Interviewer: The site on this bacterial DNA alkylation repair protein is mostly helical, with oily and aromatic side chains lying among charged ones. How does a 72-residue minibinder cover the first kind while accommodating the second?

The target sequence is: MRTTIAAQLEAAIAALVPWTAEPSERLRRFASEATRPRGVWCTHLASLRQAPEQALMLLEPLKADPAPYVQDSVANWLNDASKDRPQWVTDLCARWSRESPSPATTRICQHALRTLRKGQLPKEPL

The starting binder is: DDDDDDDDEDEDEDEDEDDEEAALMQALLFLAAKNPKKRSKIWKALYKIFSKDLSPKEVVKELKKIIKEFAQ

Designer: It begins with two helices against the site, preceded by a long acidic tail. Every structure here, and every gain, loss or lack of change, is computed rather than measured.

Interviewer: What happens with serine in place of the binder's Met25?

Designer: That is predicted to be advantageous, and it becomes the running best. Serine touches the target's Phe30, Glu33 and Ala34, just as methionine does, so its own contacts don't explain the gain. Elsewhere, binder Leu29 reaches target Ala12, and binder Glu21 forms a salt bridge with target Arg29, though it also nears the like-charged Glu33.

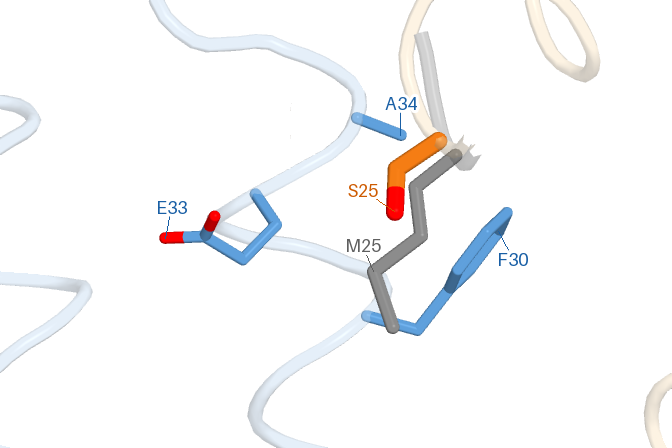
Serine in place of Met25, with the old side chain gray, the new one orange, and target Phe30, Glu33 and Ala34 blue. The close-ups each come from a single predicted structure, whose polar contacts are dashed; the text counts only contacts that most of the models share.

Interviewer: And phenylalanine in place of Gln26, with leucine in place of Tyr47?

Designer: The pair is predicted to be damaging. Binder position 26 loses its hydrogen bonds to the backbone of target Arg36 and Arg38, position 47 loses its bond to target Glu22, and the binder shifts. Neither new side chain can hydrogen-bond, which may be the cost.

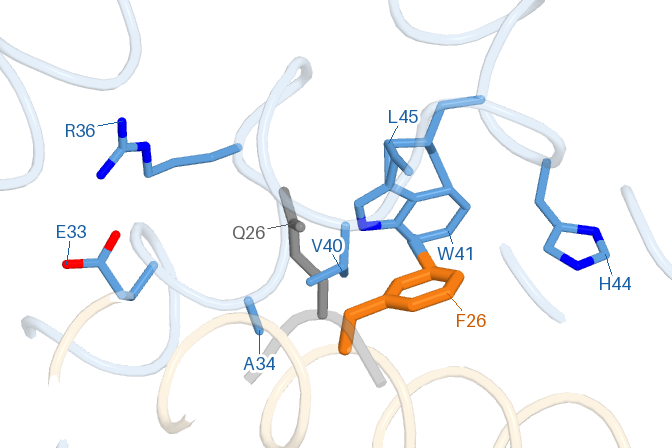
Phenylalanine in place of Gln26, near target Ala34, Arg36 and Trp41.

Interviewer: What about tyrosine in place of Gln26 and leucine in place of the binder's Phe30?

Designer: They are predicted to be tolerated, and a tie leaves the running best as it is. Tyrosine finds different backbone partners at target Trp41, His44 and Leu45, perhaps compensating for glutamine's lost hydrogen bonds. Leucine keeps contact with His44 and Leu45 but not Trp41.

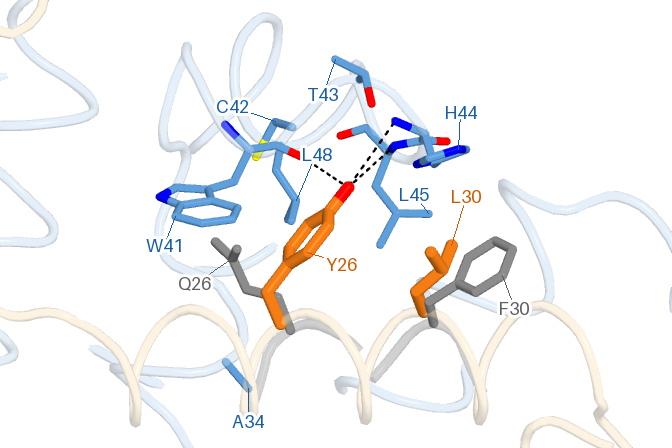
Tyrosine in place of Gln26 and leucine in place of Phe30, near target Trp41, His44 and Leu45.

Interviewer: Histidine in place of the binder's Phe30, on its own?

Designer: This mutation is predicted to be damaging, so phenylalanine stays. Histidine still meets target Trp41 and His44 but loses Leu45. I infer that this patch prefers a more hydrophobic side chain.

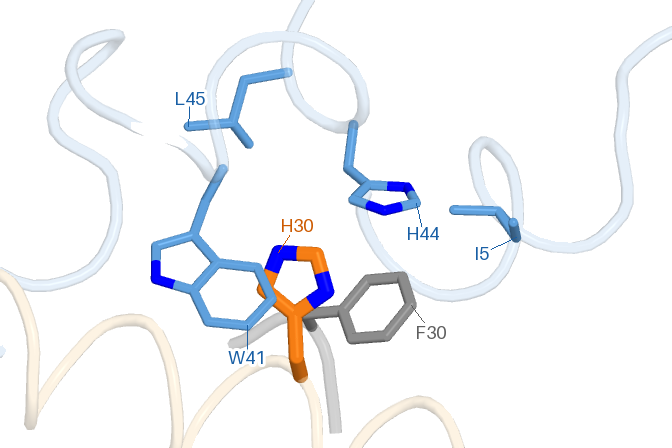
Histidine in place of Phe30, beside target Trp41, His44 and Leu45.

Interviewer: How about phenylalanine in place of Leu29, with methionine in place of binder Phe30?

Designer: Together they are predicted to be tolerated, without a gain. The new ring adds target Leu16 and Leu45 to leucine's contacts, but methionine misses target Trp41 and the binder moves. Broader contact at one position need not improve the whole.

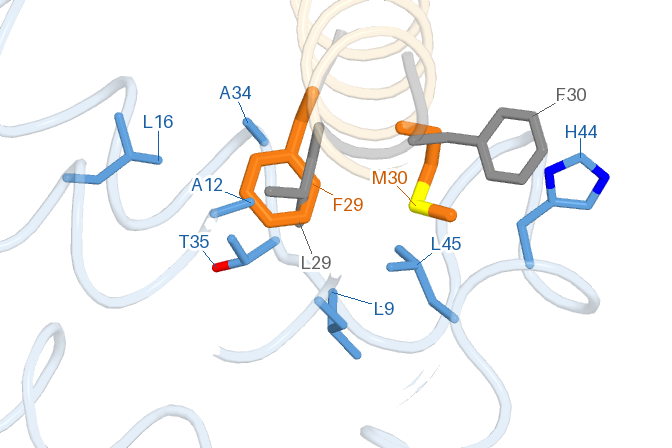
Phenylalanine in place of Leu29 and methionine in place of Phe30, near target Leu9, Leu16, His44 and Leu45.

Interviewer: Tyrosine in place of Ser25, and tryptophan in place of Ser55?

Designer: Little changes, as both together are predicted to be tolerated. Tyrosine meets the same target residues as serine, so position 25 apparently has room for bulk. The tryptophan, in a binder loop, finds no lasting partner.

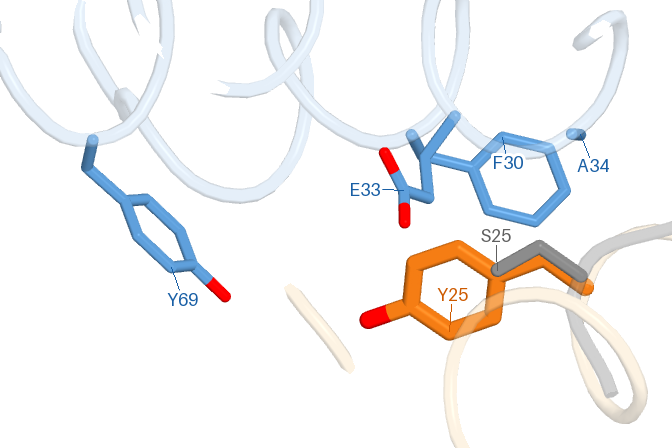
Tyrosine in place of Ser25, near target Phe30, Glu33 and Ala34.

Interviewer: What of glutamate in place of Arg39, with isoleucine in place of Ser55?

Designer: That combination is predicted to be damaging. The arginine hydrogen-bonds to target Gln8 and lies against Ala11 and Ala12, whereas neither new residue holds a contact, and the binder shifts. Since Ser55 only grazes the target, losing arginine is the likelier cause, though the trial doesn't isolate it.

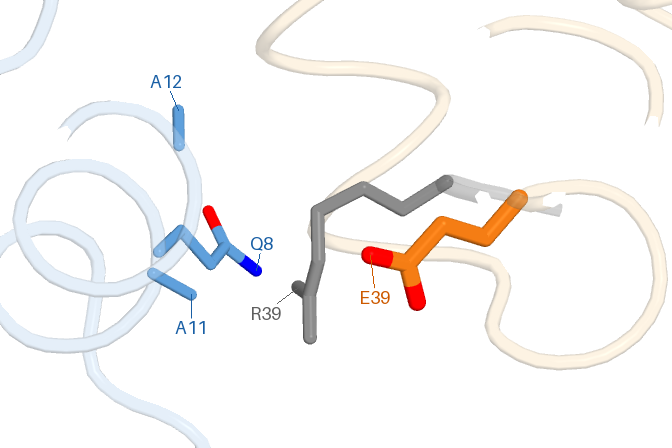
Glutamate in place of Arg39, with target Gln8, Ala11 and Ala12.

Interviewer: And tyrosine in place of Lys34?

Designer: It is predicted to be damaging. Either side chain rests on target Ile5, and although binder Leu29 loses touch with target Ile13, the contacts offer no clear explanation.

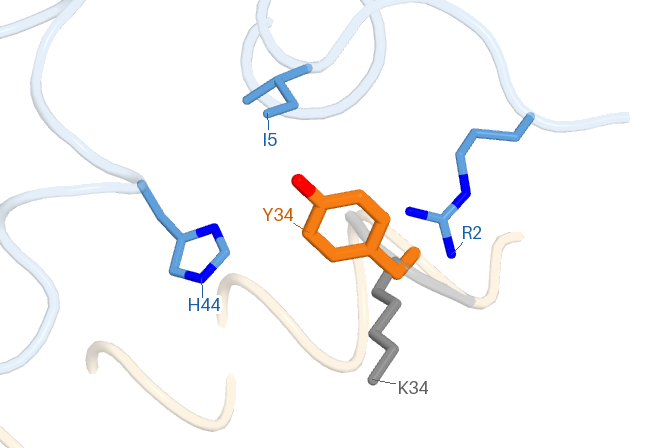
Tyrosine in place of Lys34, near target Arg2, Ile5 and His44.

Interviewer: What comes of glycine in place of Ala32 and valine in place of Ala33?

Designer: They are predicted to be severely damaging. Beforehand, binder Ala33 sits against target Gln8 and Leu9, and Ala32 skims target Ala12. Afterward, the binder cannot be placed reliably, so there are no contacts to compare. Glycine may loosen the helix, but that is conjecture.

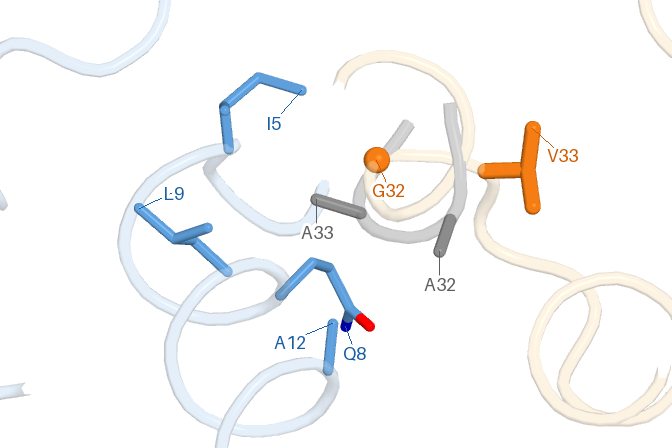
Glycine in place of Ala32 and valine in place of Ala33, laid onto the earlier pose beside target Ile5, Gln8, Leu9 and Ala12.

Interviewer: Lysine in place of Glu13, with aspartate in place of Phe50?

Designer: This trial is predicted to be very damaging too. Binder position 13 has no stable contact either way, but Phe50 lies against target Arg26, Leu27 and Phe30. Aspartate keeps only Leu27 of those, while hydrogen-bonding to target Ser24, and the binder is displaced. A charge is probably costly on this largely oily patch.

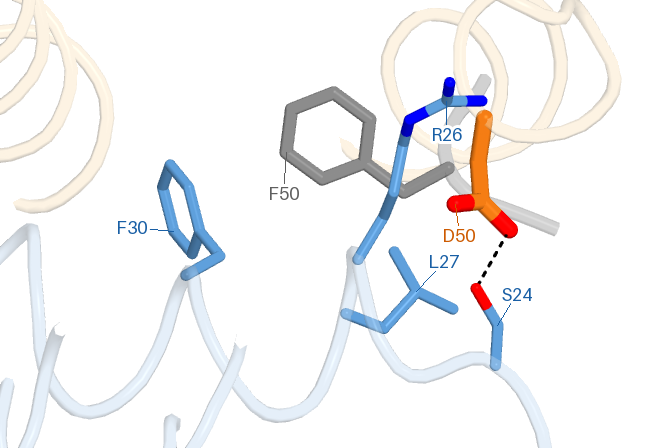
Aspartate in place of Phe50, near target Ser24, Arg26, Leu27 and Phe30.

Interviewer: What about arginine in place of Gln26, together with valine in place of Ala33?

Designer: These are predicted to be advantageous, and both join Ser25 in the running best. Arginine trades glutamine's backbone hydrogen bonds for a salt bridge with target Glu33, despite nearing the target's positive Arg36 and Arg38. Binder Asp16 now pairs with those two, possibly easing the repulsion. Valine keeps target Gln8 and Leu9 and adds Ile5 and Leu45. Neither mutation can take sole credit, but valine evidently can fit when Ala32 is retained.

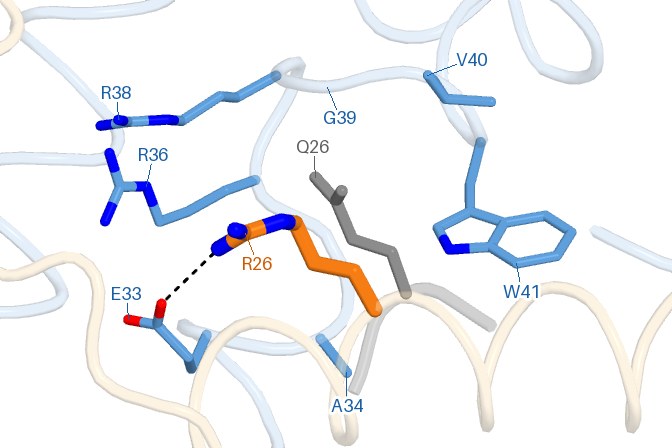
Arginine in place of Gln26, near target Glu33, Ala34, Arg36 and Arg38.

Interviewer: How does histidine in place of Tyr47 fare?

Designer: It is predicted to be tolerated, with no advantage to carry forward. Like tyrosine, it lies against target Trp19 and Leu27 and hydrogen-bonds to Glu22.

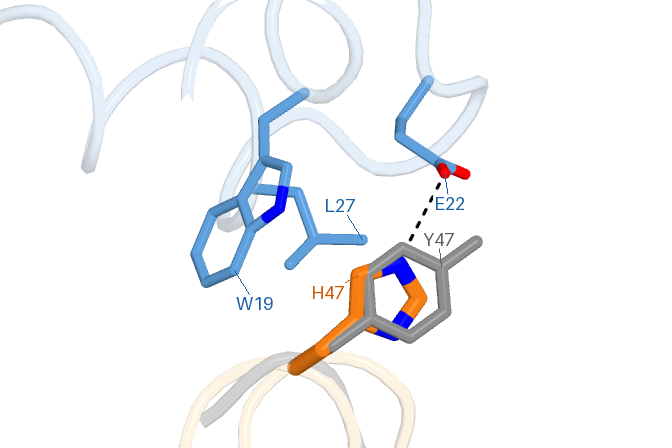
Histidine in place of Tyr47, beside target Trp19, Glu22 and Leu27.

Interviewer: And valine in place of Leu46, with leucine in place of Phe50?

Designer: The running best takes on both, as the pair is predicted to be advantageous. Valine keeps target Trp19 and Phe30. Leucine keeps target Arg26, Leu27 and Phe30, giving up Trp19 and a backbone hydrogen bond to Ser24. Meanwhile, binder Trp43 gains a hydrogen bond to the backbone of target Ala12. Smaller hydrophobic side chains may let this helix settle better.

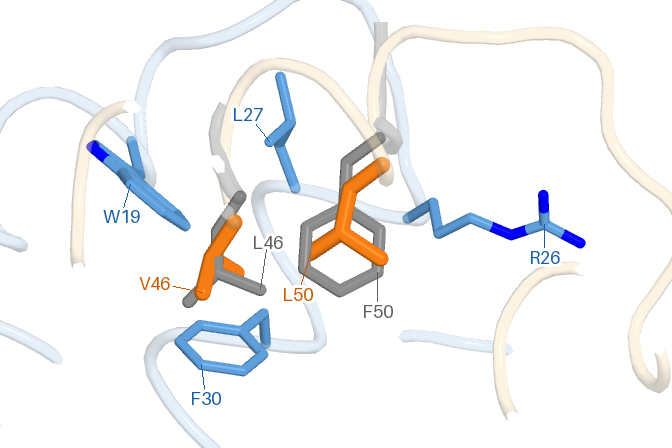
Valine in place of Leu46 and leucine in place of Phe50, near target Trp19, Arg26, Leu27 and Phe30.

Interviewer: Valine in place of Glu13?

Designer: That is predicted to be tolerated and essentially neutral, so it is left behind. Neither residue engages the target steadily from this part of the tail.

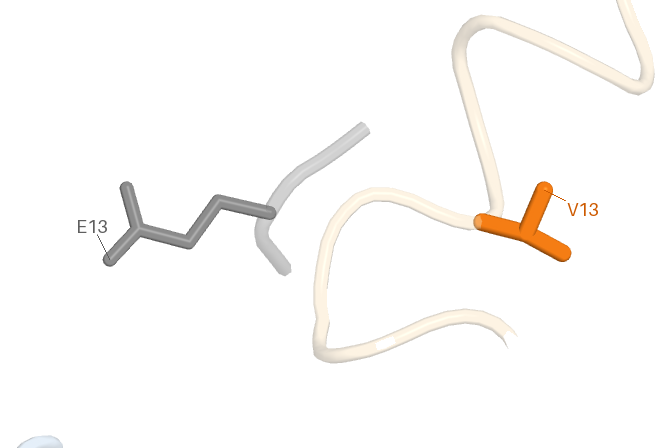
Valine in place of Glu13, with the old binder laid onto the new pose and no target residue close enough to draw.

Interviewer: What happens with tyrosine in place of both Asp18 and Leu29?

Designer: The result is level, with the pair predicted to be tolerated. Binder Tyr29 adds contact with target Ala12 and Ile13 and hydrogen-bonds to the backbone of Leu9, while binder Tyr18 has no regular partner. Why the extra contacts bring no benefit is unclear.

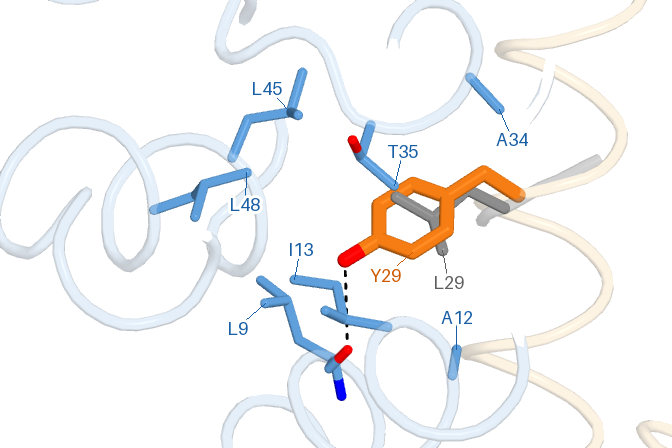
Tyrosine in place of Leu29, near target Leu9, Ala12, Ile13, Ala34 and Thr35.

Interviewer: And histidine in place of Tyr47, now that Val46 and Leu50 are nearby?

Designer: Again it is predicted to be tolerated, and tyrosine stays. Contact with target Trp19 and Leu27 and the bond to Glu22 all survive in this setting.

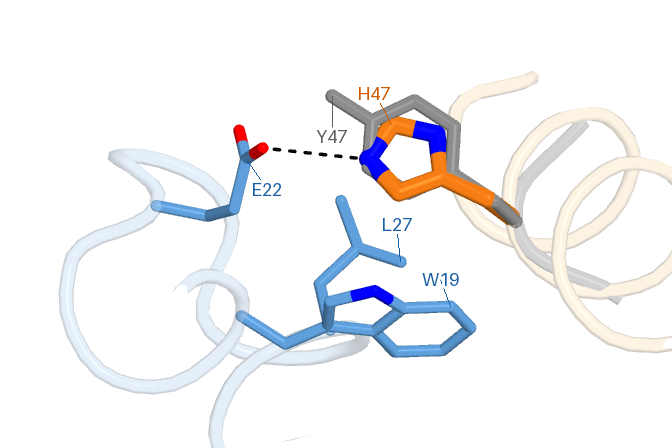
Histidine in place of Tyr47, with target Trp19, Glu22 and Leu27.

Interviewer: Methionine in place of both Leu28 and Tyr47?

Designer: They are predicted to be tolerated, making no real difference. Binder Met28 still touches target Phe30, and Met47 keeps target Trp19 and Leu27 without bonding to Glu22. That suggests the bond is dispensable, and that the earlier damage with leucine here may owe more to the accompanying phenylalanine at position 26.

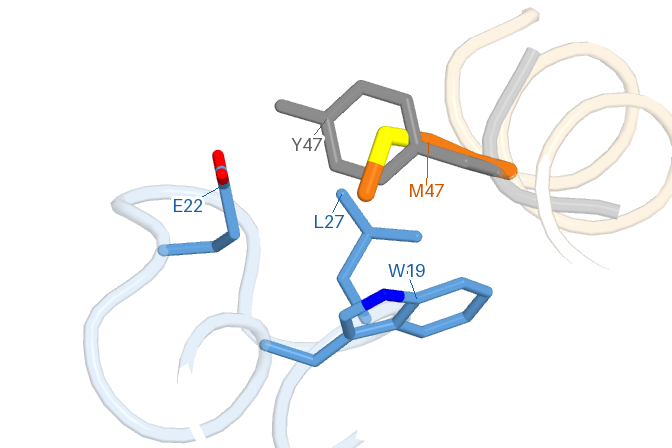
Methionine in place of Tyr47, beside target Trp19, Glu22 and Leu27.

Interviewer: What about lysine in place of Asp14, with tyrosine in place of binder Phe30?

Designer: These mutations are predicted to be tolerated but no better. Binder position 14 stays unengaged, while tyrosine preserves the ring's contacts with target Trp41 and His44 and adds Leu45.

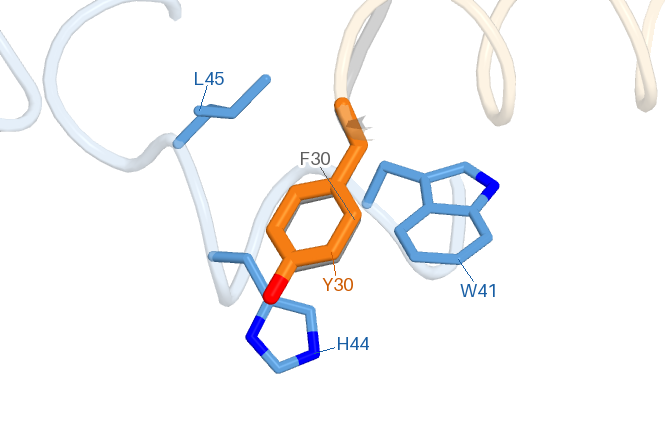
Tyrosine in place of Phe30, near target Trp41, His44 and Leu45.

Interviewer: Which design comes out best overall?

Designer: The one carrying Ser25, Arg26, Val33, Val46 and Leu50. It is predicted to be far better than the start, with a confidently modelled interface.

Its sequence is: DDDDDDDDEDEDEDEDEDDEEAALSRALLFLAVKNPKKRSKIWKAVYKILSKDLSPKEVVKELKKIIKEFAQ

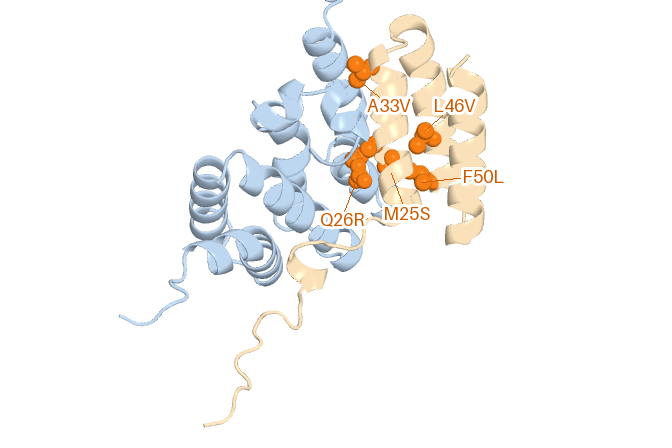
The whole final complex, with the target pale blue, the binder pale orange, and side chains that differ from the start as orange spheres.

Interviewer: So what does this target want from a binder?

Designer: On the binder's first helix, the predictions favor serine over methionine at 25, and arginine at 26, facing target Glu33, together with valine at 33, against target Ile5, Leu9 and Leu45. Positions 29 and 30 suit sizeable, mostly hydrophobic side chains, the former toward target Leu9 and Ala34 and the latter toward Trp41 and His44.

On the second helix, they favor keeping Arg39 by target Gln8 and Trp43 by target Ala12, Leu16 and Phe30. Modest hydrophobic residues at 46 and 50 cover the patch around target Trp19, Leu27 and Phe30, while 47 accepts tyrosine, histidine or methionine.

They disfavor histidine at binder position 30 and tyrosine at 34. On evidence from paired mutations only, they also argue against phenylalanine at 26, glycine at 32, and acidic side chains at 39 or 50.